Engineer: The target is a NIPSNAP family protein from Pseudonocardia sulfidoxydans, with this sequence: MIYEIREYTTVPGRMPALVKRFNEVTRAQFAKHDMECVFLSLTTVGDNTNNELVYVMKFDSLADMDAKWSAFLSDPDWIEARAASEADGPIVAKLHRRVLNPEPFAG

The starting nanobody, numbered sequentially along its chain, is: QVKLQESGGGLVQPGESLTLSCAVSVRGSGIFLMGWYRQAPGKQREMVASITRGGTTHYLDSVKGRFTVSRDNTKNTVKLQMNSLKPEDTAIYYCNAILDRSEDGPLYWGQGTQVTVSS

A model of the two together, with the target as the first chain:
Amino acid sequence: MIYEIREYTTVPGRMPALVKRFNEVTRAQFAKHDMECVFLSLTTVGDNTNNELVYVMKFDSLADMDAKWSAFLSDPDWIEARAASEADGPIVAKLHRRVLNPEPFAG
Amino acid sequence: QVKLQESGGGLVQPGESLTLSCAVSVRGSGIFLMGWYRQAPGKQREMVASITRGGTTHYLDSVKGRFTVSRDNTKNTVKLQMNSLKPEDTAIYYCNAILDRSEDGPLYWGQGTQVTVSS
């Protein structure tokens, strides 16, 4: 069992669009592809306060993560919805991600 | 800068085979996901087959057992072996490349190649 932490830096002023896409599309697409999002929040204090969204995904393994992201990204419904959400320009400027091992702390 | 070049489409009889091929020119890092989509007139575009850099594949249910996707990570080529073709497989087939796991990651399409299976 592993986690993937994902940190989005938005194009300035585009955080409302990112929040909207998560609420209206992205979370439903996670459910469609059996992808468990265990944490989803905006950064409220720190260097990137107005322009950072952080979320954590849970997977059974690296292979499970690979399979589920590939299914999500290749879904024509997602491809179309993503394109629609970016009609006024790009939303995300940067993604930073890490895969995390919680097993040393499972006690 | 990223170019997709497709080949292998054509007109065939039911039960025959075709191999589609797509070469993807990309600079720098490799490609996370490569695949094939199709669109018949009046229908939505559907994912036919996809394959990750690590070899994980997905197939449309109606083509499982008949179609096989493969890729060469050195040449950044993806192929679709289509066996036992049926009239229902008639469509424009598009090559697709998704460069990384970002939901906003760079996504590129080929121009499409026609596959026609006579009825």

Analyst: All structures and binding effects here are model predictions, so experiments might show something different.

Engineer: Would changing the nanobody's Ser102 to Glu, in CDR3, tighten or loosen its grip on the target?

Analyst: Loosen it greatly, by prediction. Ser102 only grazes target Arg6, Tyr8, Leu73 and Leu95, yet Glu leaves no credible bound pose. A charge may be hard to accommodate there. The starting design remains our reference.

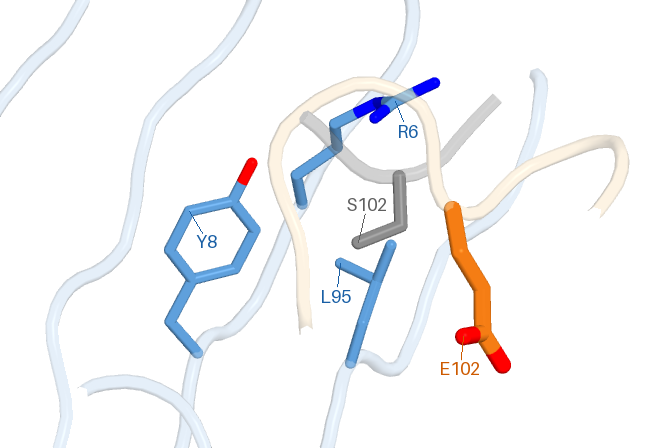
Ser102 to Glu near target Arg6, Tyr8 and Leu95, with the old side chain gray, the new one orange and target residues blue. Each close-up shows one of several predicted models, with close polar atoms joined by dashes; the text follows the consensus of the predictions, so the two can differ.

Engineer: Does Phe32 to Tyr, in CDR1, cost us anything in binding?

Analyst: No, it brings a large predicted gain. Phe32 rests against target Trp69, Ser70 and Leu73. Tyr keeps the Leu73 contact and hydrogen bonds to both the side chain and backbone of target Asp66. The added hydroxyl probably gives this ring a polar anchor on the helix. This mutant becomes the reference.

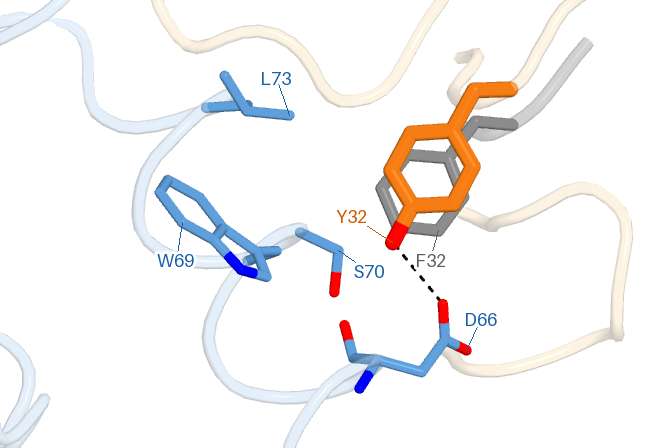
Phe32 to Tyr, with target Asp66, Trp69, Ser70 and Leu73.

Engineer: If Gly105 to Gln, in CDR3, were the only difference from the reference, would binding remain the same?

Analyst: No, it is predicted to decrease. Both residues bond through their backbone to target Arg82, and the Gln side chain adds no contact. Nearby, the nanobody's Glu103 loses its backbone bond to target Tyr8, but other contacts come and go too, so the cause is unclear.

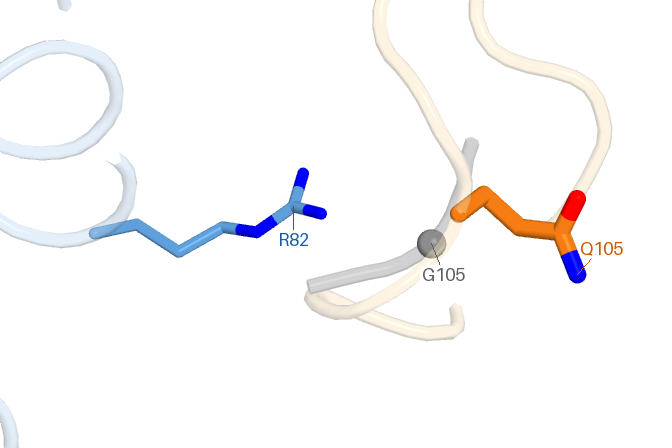
Gly105 to Gln, with target Arg82.

Engineer: How do Asp100 to Asn and Gly105 to Leu, both in CDR3, change affinity?

Analyst: They probably lower it sharply, as no reliable complex is predicted. In the reference, Asp100 merely brushes target Leu73, while the Gly105 backbone bonds to target Arg82. This pair alone cannot tell us which replacement is responsible.

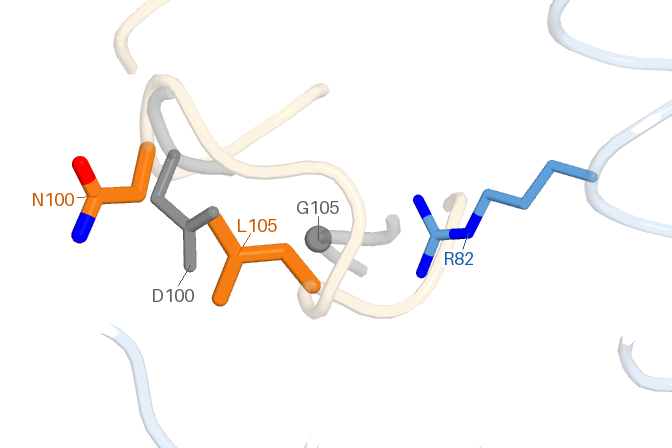
Gly105 to Leu and Asp100 to Asn, with target Arg82.

Engineer: Would Asp104 to Tyr, in CDR3, tighten or loosen the grip?

Analyst: Loosen it greatly in the model, which finds no convincing pose. Asp104 forms a salt bridge with target Arg21, lies against target Val92 and bonds through its backbone to target Arg82. Tyr removes the charge and adds a bulky ring, and either could be the problem.

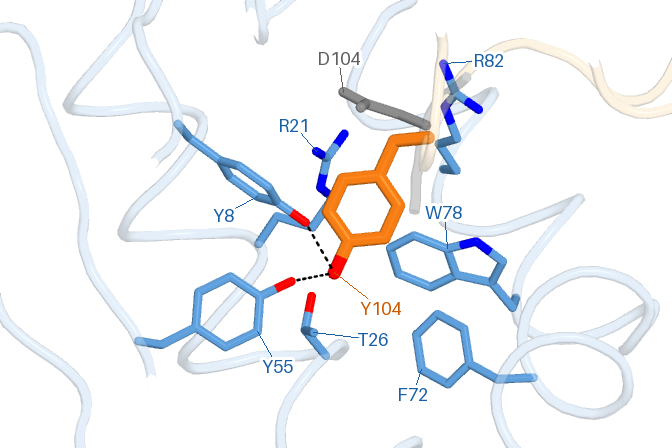
Asp104 to Tyr, with target residues including Tyr8, Arg21, Trp78 and Arg82.

Engineer: Does Asp100 to Asn alone cost us anything?

Analyst: No, predicted binding holds about level. Asn, like Asp, hardly meets target Leu73, so the charge seems unimportant. That points to Leu105, alone or in combination, as the trouble in the earlier pair. With nothing gained, we keep Asp100.

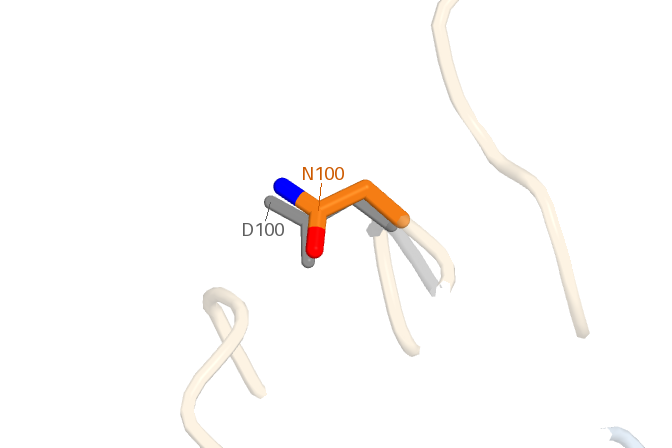
Asp100 to Asn, with no target residue close enough to be drawn.

Engineer: If Arg101 to Lys and Glu103 to Arg, in CDR3, were the only differences, would binding remain the same?

Analyst: No, it is expected to fall steeply, and the nanobody shifts on the target. Arg101 has a backbone bond to target Arg6, whereas Lys only skims target Leu95. Glu103 nestles among target Tyr8, Trp69, Phe72 and Trp78 and hydrogen bonds to target Tyr8 and Tyr55. Arg leaves that aromatic pocket for target Leu73, close to the like charge of target Arg97. It may suit the pocket poorly, though Lys101 could contribute.

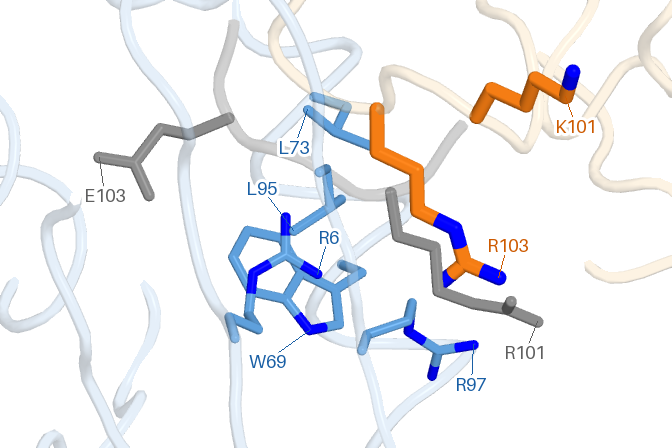
Glu103 to Arg and Arg101 to Lys, with the old binder laid onto the new pose, near target Arg6, Trp69, Leu73, Leu95 and Arg97.

Engineer: How do Leu33 to Asp, in CDR1, and Glu103 to Trp change affinity?

Analyst: They probably lower it a great deal, with no dependable pose predicted. Leu33 lies on target Ser70, Leu73 and Ser74, where Asp would put a charge against a partly nonpolar helix face. Trp may overfill the pocket that holds Glu103. Either could account for the loss.

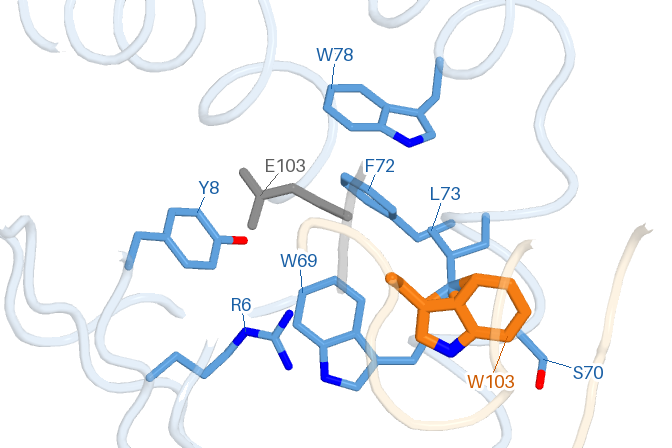
Glu103 to Trp, with target residues including Tyr8, Trp69, Phe72 and Trp78.

Engineer: Would Tyr32 to Asn with Thr56 to Asn, in CDR2, tighten or loosen the grip?

Analyst: Loosen it severely, according to the model, which cannot place the nanobody with confidence. Both original residues hydrogen bond to target Asp66, with Tyr32 also touching target Leu73 and Thr56 touching target Ala67. Asn can donate hydrogen bonds, but may lack the reach of Tyr or the shape of Thr. Their effects cannot be separated here.

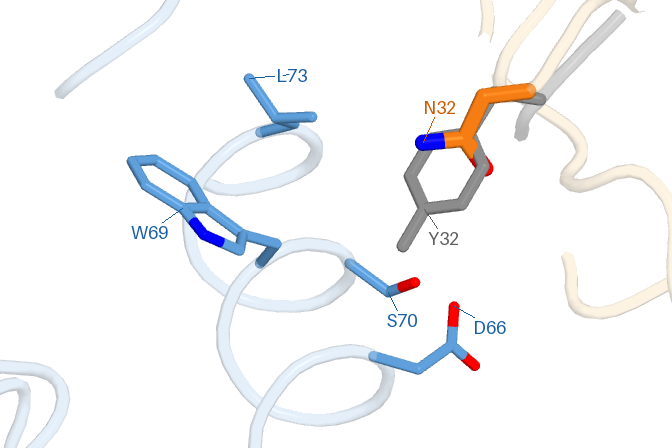
Tyr32 to Asn, with target Asp66, Trp69, Ser70 and Leu73.

Engineer: Does Asp104 to Glu cost us anything?

Analyst: Yes, a lot of predicted binding is lost. Glu keeps the salt bridge with target Arg21 and packs against target Tyr8, Trp78 and Val92. However, its backbone bond to target Arg82 disappears, as does the one from the nanobody's Glu103 to target Tyr8. Charge is apparently not enough, and the shorter Asp may let the loop sit properly.

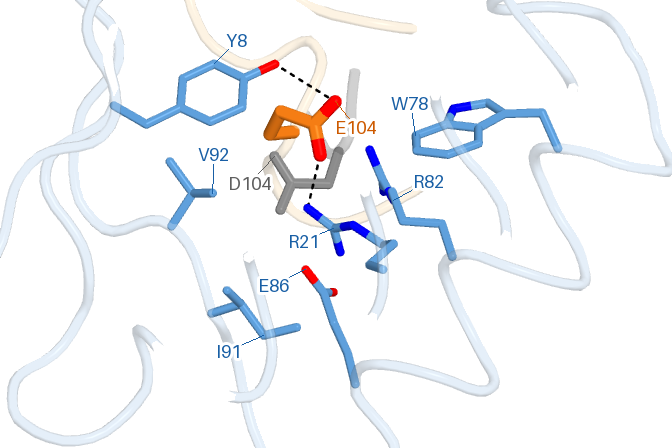
Asp104 to Glu, with target residues including Tyr8, Arg21, Trp78, Arg82 and Val92.

Engineer: If Ser50 to Asn and Thr52 to Gln, in CDR2, were the only differences, would binding remain the same?

Analyst: No, the prediction is a large decrease, with no trustworthy pose. Ser50 just grazes target Ser74, and Thr52 touches and hydrogen bonds to target Asp66. Both replacements are larger and might crowd the helix, but neither is examined alone.

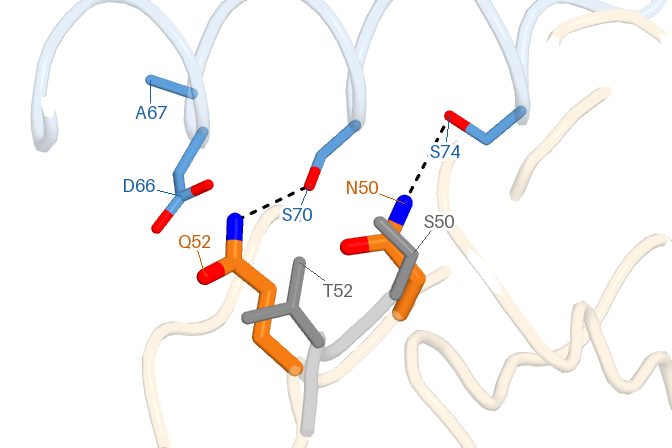
Thr52 to Gln and Ser50 to Asn, with target Asp66, Ala67, Ser70 and Ser74.

Engineer: How do Ser50 to Asp and Asp104 to Tyr change affinity?

Analyst: They probably lower it drastically, and again no clear pose is predicted. Tyr104, which gives up the charge that pairs with target Arg21, does as much by itself. We therefore learn little about Asp50 beside target Ser74, except that it offers no rescue.

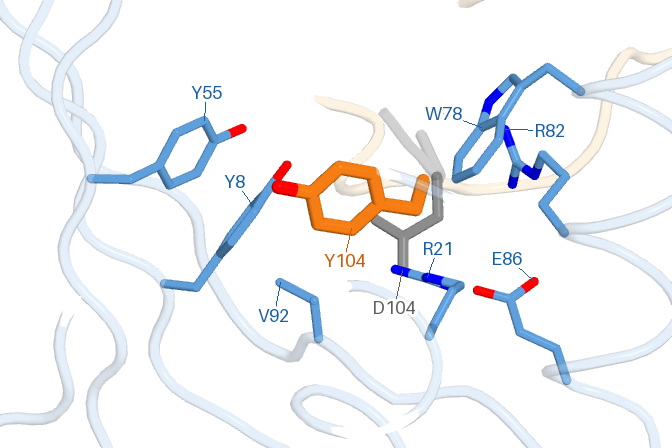
Asp104 to Tyr, laid onto the earlier design's pose, with target residues including Tyr8, Arg21, Arg82 and Val92.

Engineer: Would Glu103 to Ala tighten or loosen the grip?

Analyst: Neither, likely: predicted binding is about the same. Ala gives up the side-chain bonds to target Tyr8 and Tyr55 and most of the aromatic packing, but still touches target Trp78 and bonds through its backbone to target Tyr8 and Trp78. Despite its many contacts, the Glu side chain seems dispensable, and the backbone may matter more. The reference keeps Glu103.

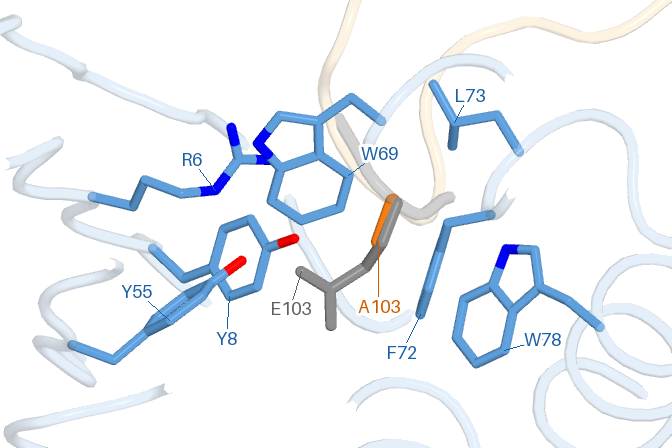
Glu103 to Ala, with target residues including Tyr8, Tyr55, Trp69, Phe72 and Trp78.

Engineer: Do Leu33 to Ile and Gly105 to Tyr cost us anything?

Analyst: No, predicted binding improves. Ile33 stays on target Ser70 and Leu73 but loses target Ser74. Tyr105 keeps the backbone bond to target Arg82 and adds packing on target Leu73. CDR3 also resettles: Ser102 pairs backbone to backbone with target Leu95, Asp104 bonds to target Tyr8, and Arg101 loses its bond to target Arg6 but escapes the like charge of target Arg97. The ring may reach a surface that Gln and Leu cannot use, though neither replacement can take sole credit. Both enter the reference.

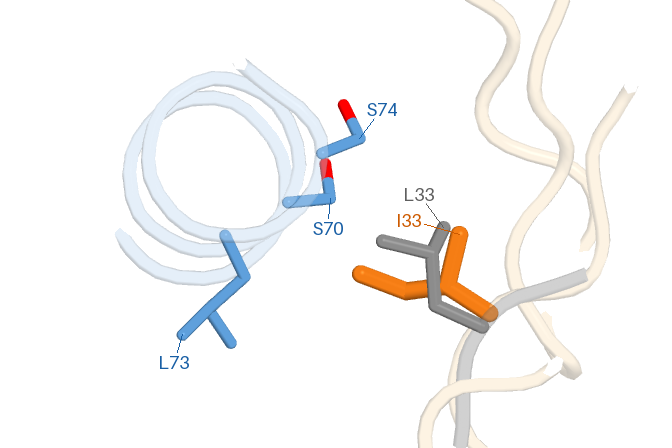
Leu33 to Ile, with target Ser70, Leu73 and Ser74.

Engineer: If Thr56 to Ser were the only difference, would binding remain the same?

Analyst: No, it is computed to decrease. Ser retains the hydrogen bond to target Asp66 but no longer packs against target Ala67, and the nanobody's His58 loses its bond to the backbone of target Ala71. The methyl group of Thr probably helps seat CDR2 on the helix.

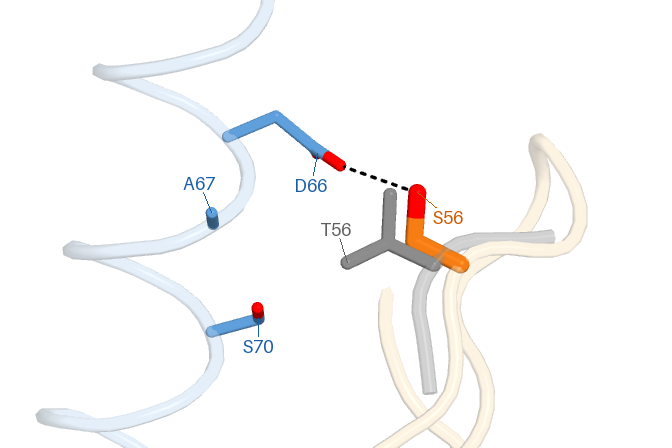
Thr56 to Ser, with target Asp66, Ala67 and Ser70.

Engineer: How do Tyr32 to Asn and His58 to Val, in CDR2, change affinity?

Analyst: They probably lower it heavily, leaving no reliable predicted pose. His58 lies along target Ala67, Ser70 and Ala71 and hydrogen bonds to each, which the Val side chain cannot do. Asn32 also removes the ring spanning target Asp66 and Leu73, so the blame cannot be assigned.

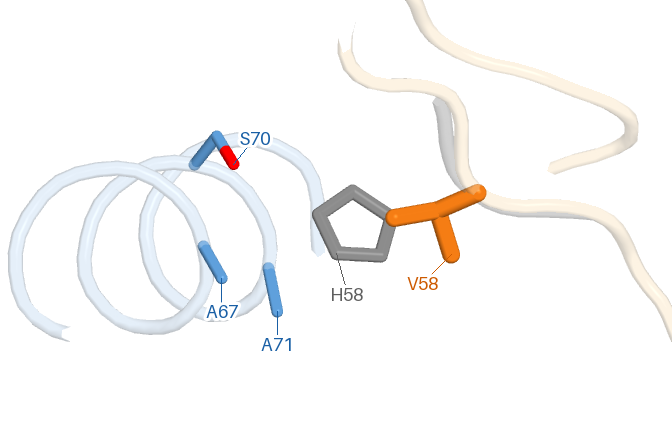
His58 to Val, laid onto the earlier design's pose, with target Ala67, Ser70 and Ala71.

Engineer: Would Thr56 to Leu with Ile98 to Thr, in CDR3, tighten or loosen the grip?

Analyst: Loosen it greatly, by prediction, and the pose moves. Leu56 has no hydroxyl for target Asp66, and Thr98 offers less nonpolar surface than Ile for target Leu73. Neither keeps a stable contact, and the framework's Tyr37 loses its packing on target Ser74 and Pro76. Either replacement could start that slide.

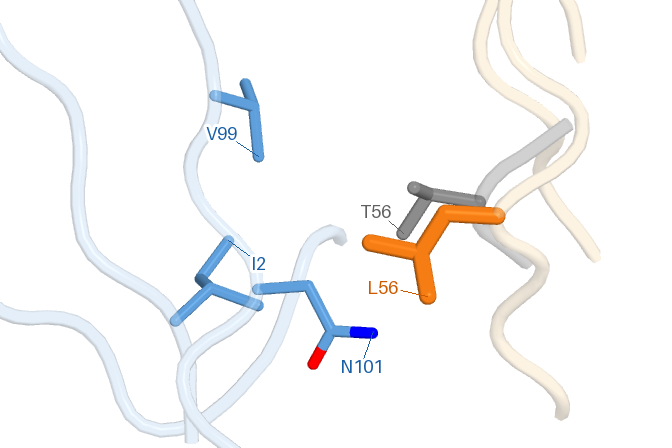
Thr56 to Leu, with the old binder laid onto the new pose, near target Ile2, Val99 and Asn101.

Engineer: Does Thr56 to Lys cost us anything?

Analyst: Yes, the predicted loss is large, with no convincing pose. A positive charge might seem to suit target Asp66, but Lys is long and flexible. As Ser also suggests, this spot seems to need the compact pairing of a hydroxyl for target Asp66 and a methyl for target Ala67.

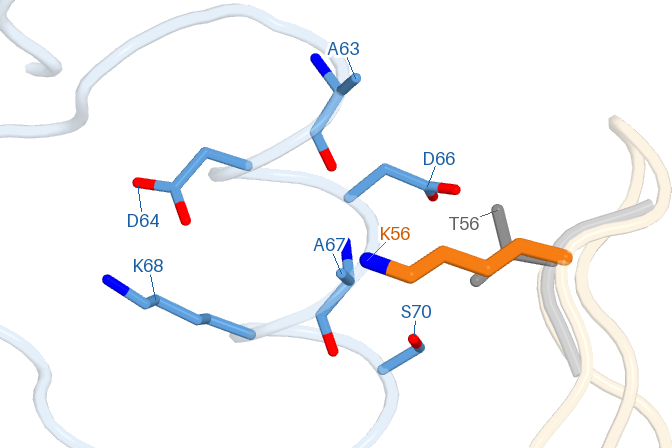
Thr56 to Lys, laid onto the earlier design's pose, with target residues including Asp64, Asp66, Ala67 and Lys68.

Engineer: If Ser102 to Phe were the only difference, would binding remain the same?

Analyst: Yes, it is predicted to stay about the same. Phe keeps the backbone pairing with target Leu95, which needs no particular side chain, and the nanobody's Asp104 regains its salt bridge with target Arg21 without clear benefit. Bulk alone thus seems unlikely to explain the Glu102 result, although that comes from the starting design. We keep Ser102.

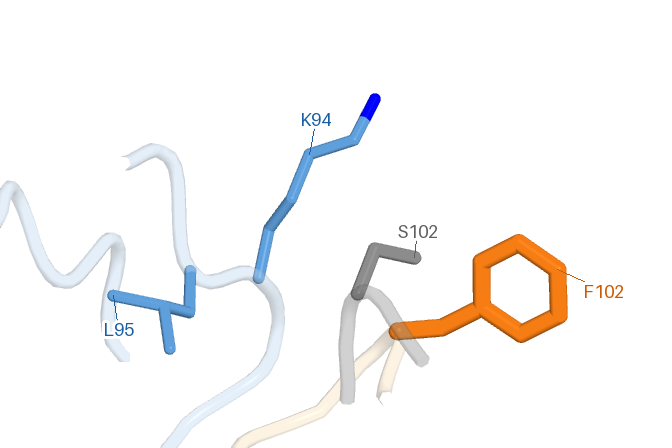
Ser102 to Phe, with target Lys94 and Leu95.

Engineer: Which design comes out best, and what does this target want from a binder?

Analyst: The best carries Phe32 to Tyr, Leu33 to Ile and Gly105 to Tyr, and is predicted to bind far better than the start: QVKLQESGGGLVQPGESLTLSCAVSVRGSGIYIMGWYRQAPGKQREMVASITRGGTTHYLDSVKGRFTVSRDNTKNTVKLQMNSLKPEDTAIYYCNAILDRSEDYPLYWGQGTQVTVSS

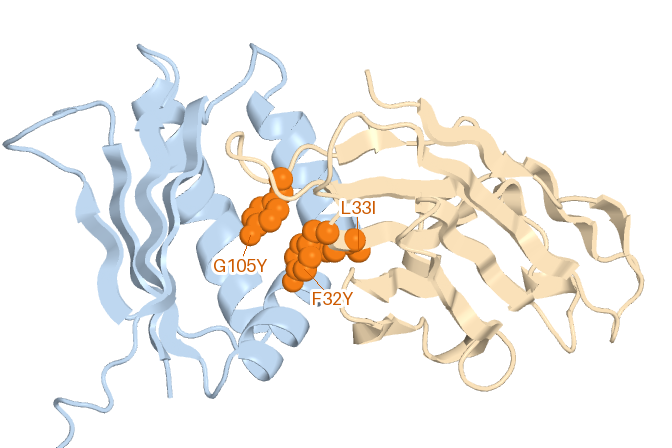
The whole final complex, with the target pale blue, the binder pale orange and the side chains that differ from the start as orange spheres.

Analyst: The predictions favor precise hydrogen bonding to the helix around target Asp66, from a ring with a hydroxyl at nanobody position 32 and a compact Thr at 56, with His58 bonding further along. They favor covering target Leu73 with nonpolar or aromatic side chains, here the nanobody's Tyr32, Ile33, Ile98 and Tyr105. The framework's Tyr37, Met47, Leu107 and Trp109 area covers target Pro76 and Ile79, though no mutant probes it.

In CDR3, the predictions favor a short Asp at 104 and preserved backbone bonds to target Arg82 and Leu95. Asn100, Phe102 and Ala103 are each tolerated. They disfavor Glu at 102, Glu or Tyr at 104, Gln and probably Leu at 105, and Ser or Lys at 56. Larger residues at 50, 52 and 103 and a charge at 33 also look risky, but that evidence comes only from paired replacements.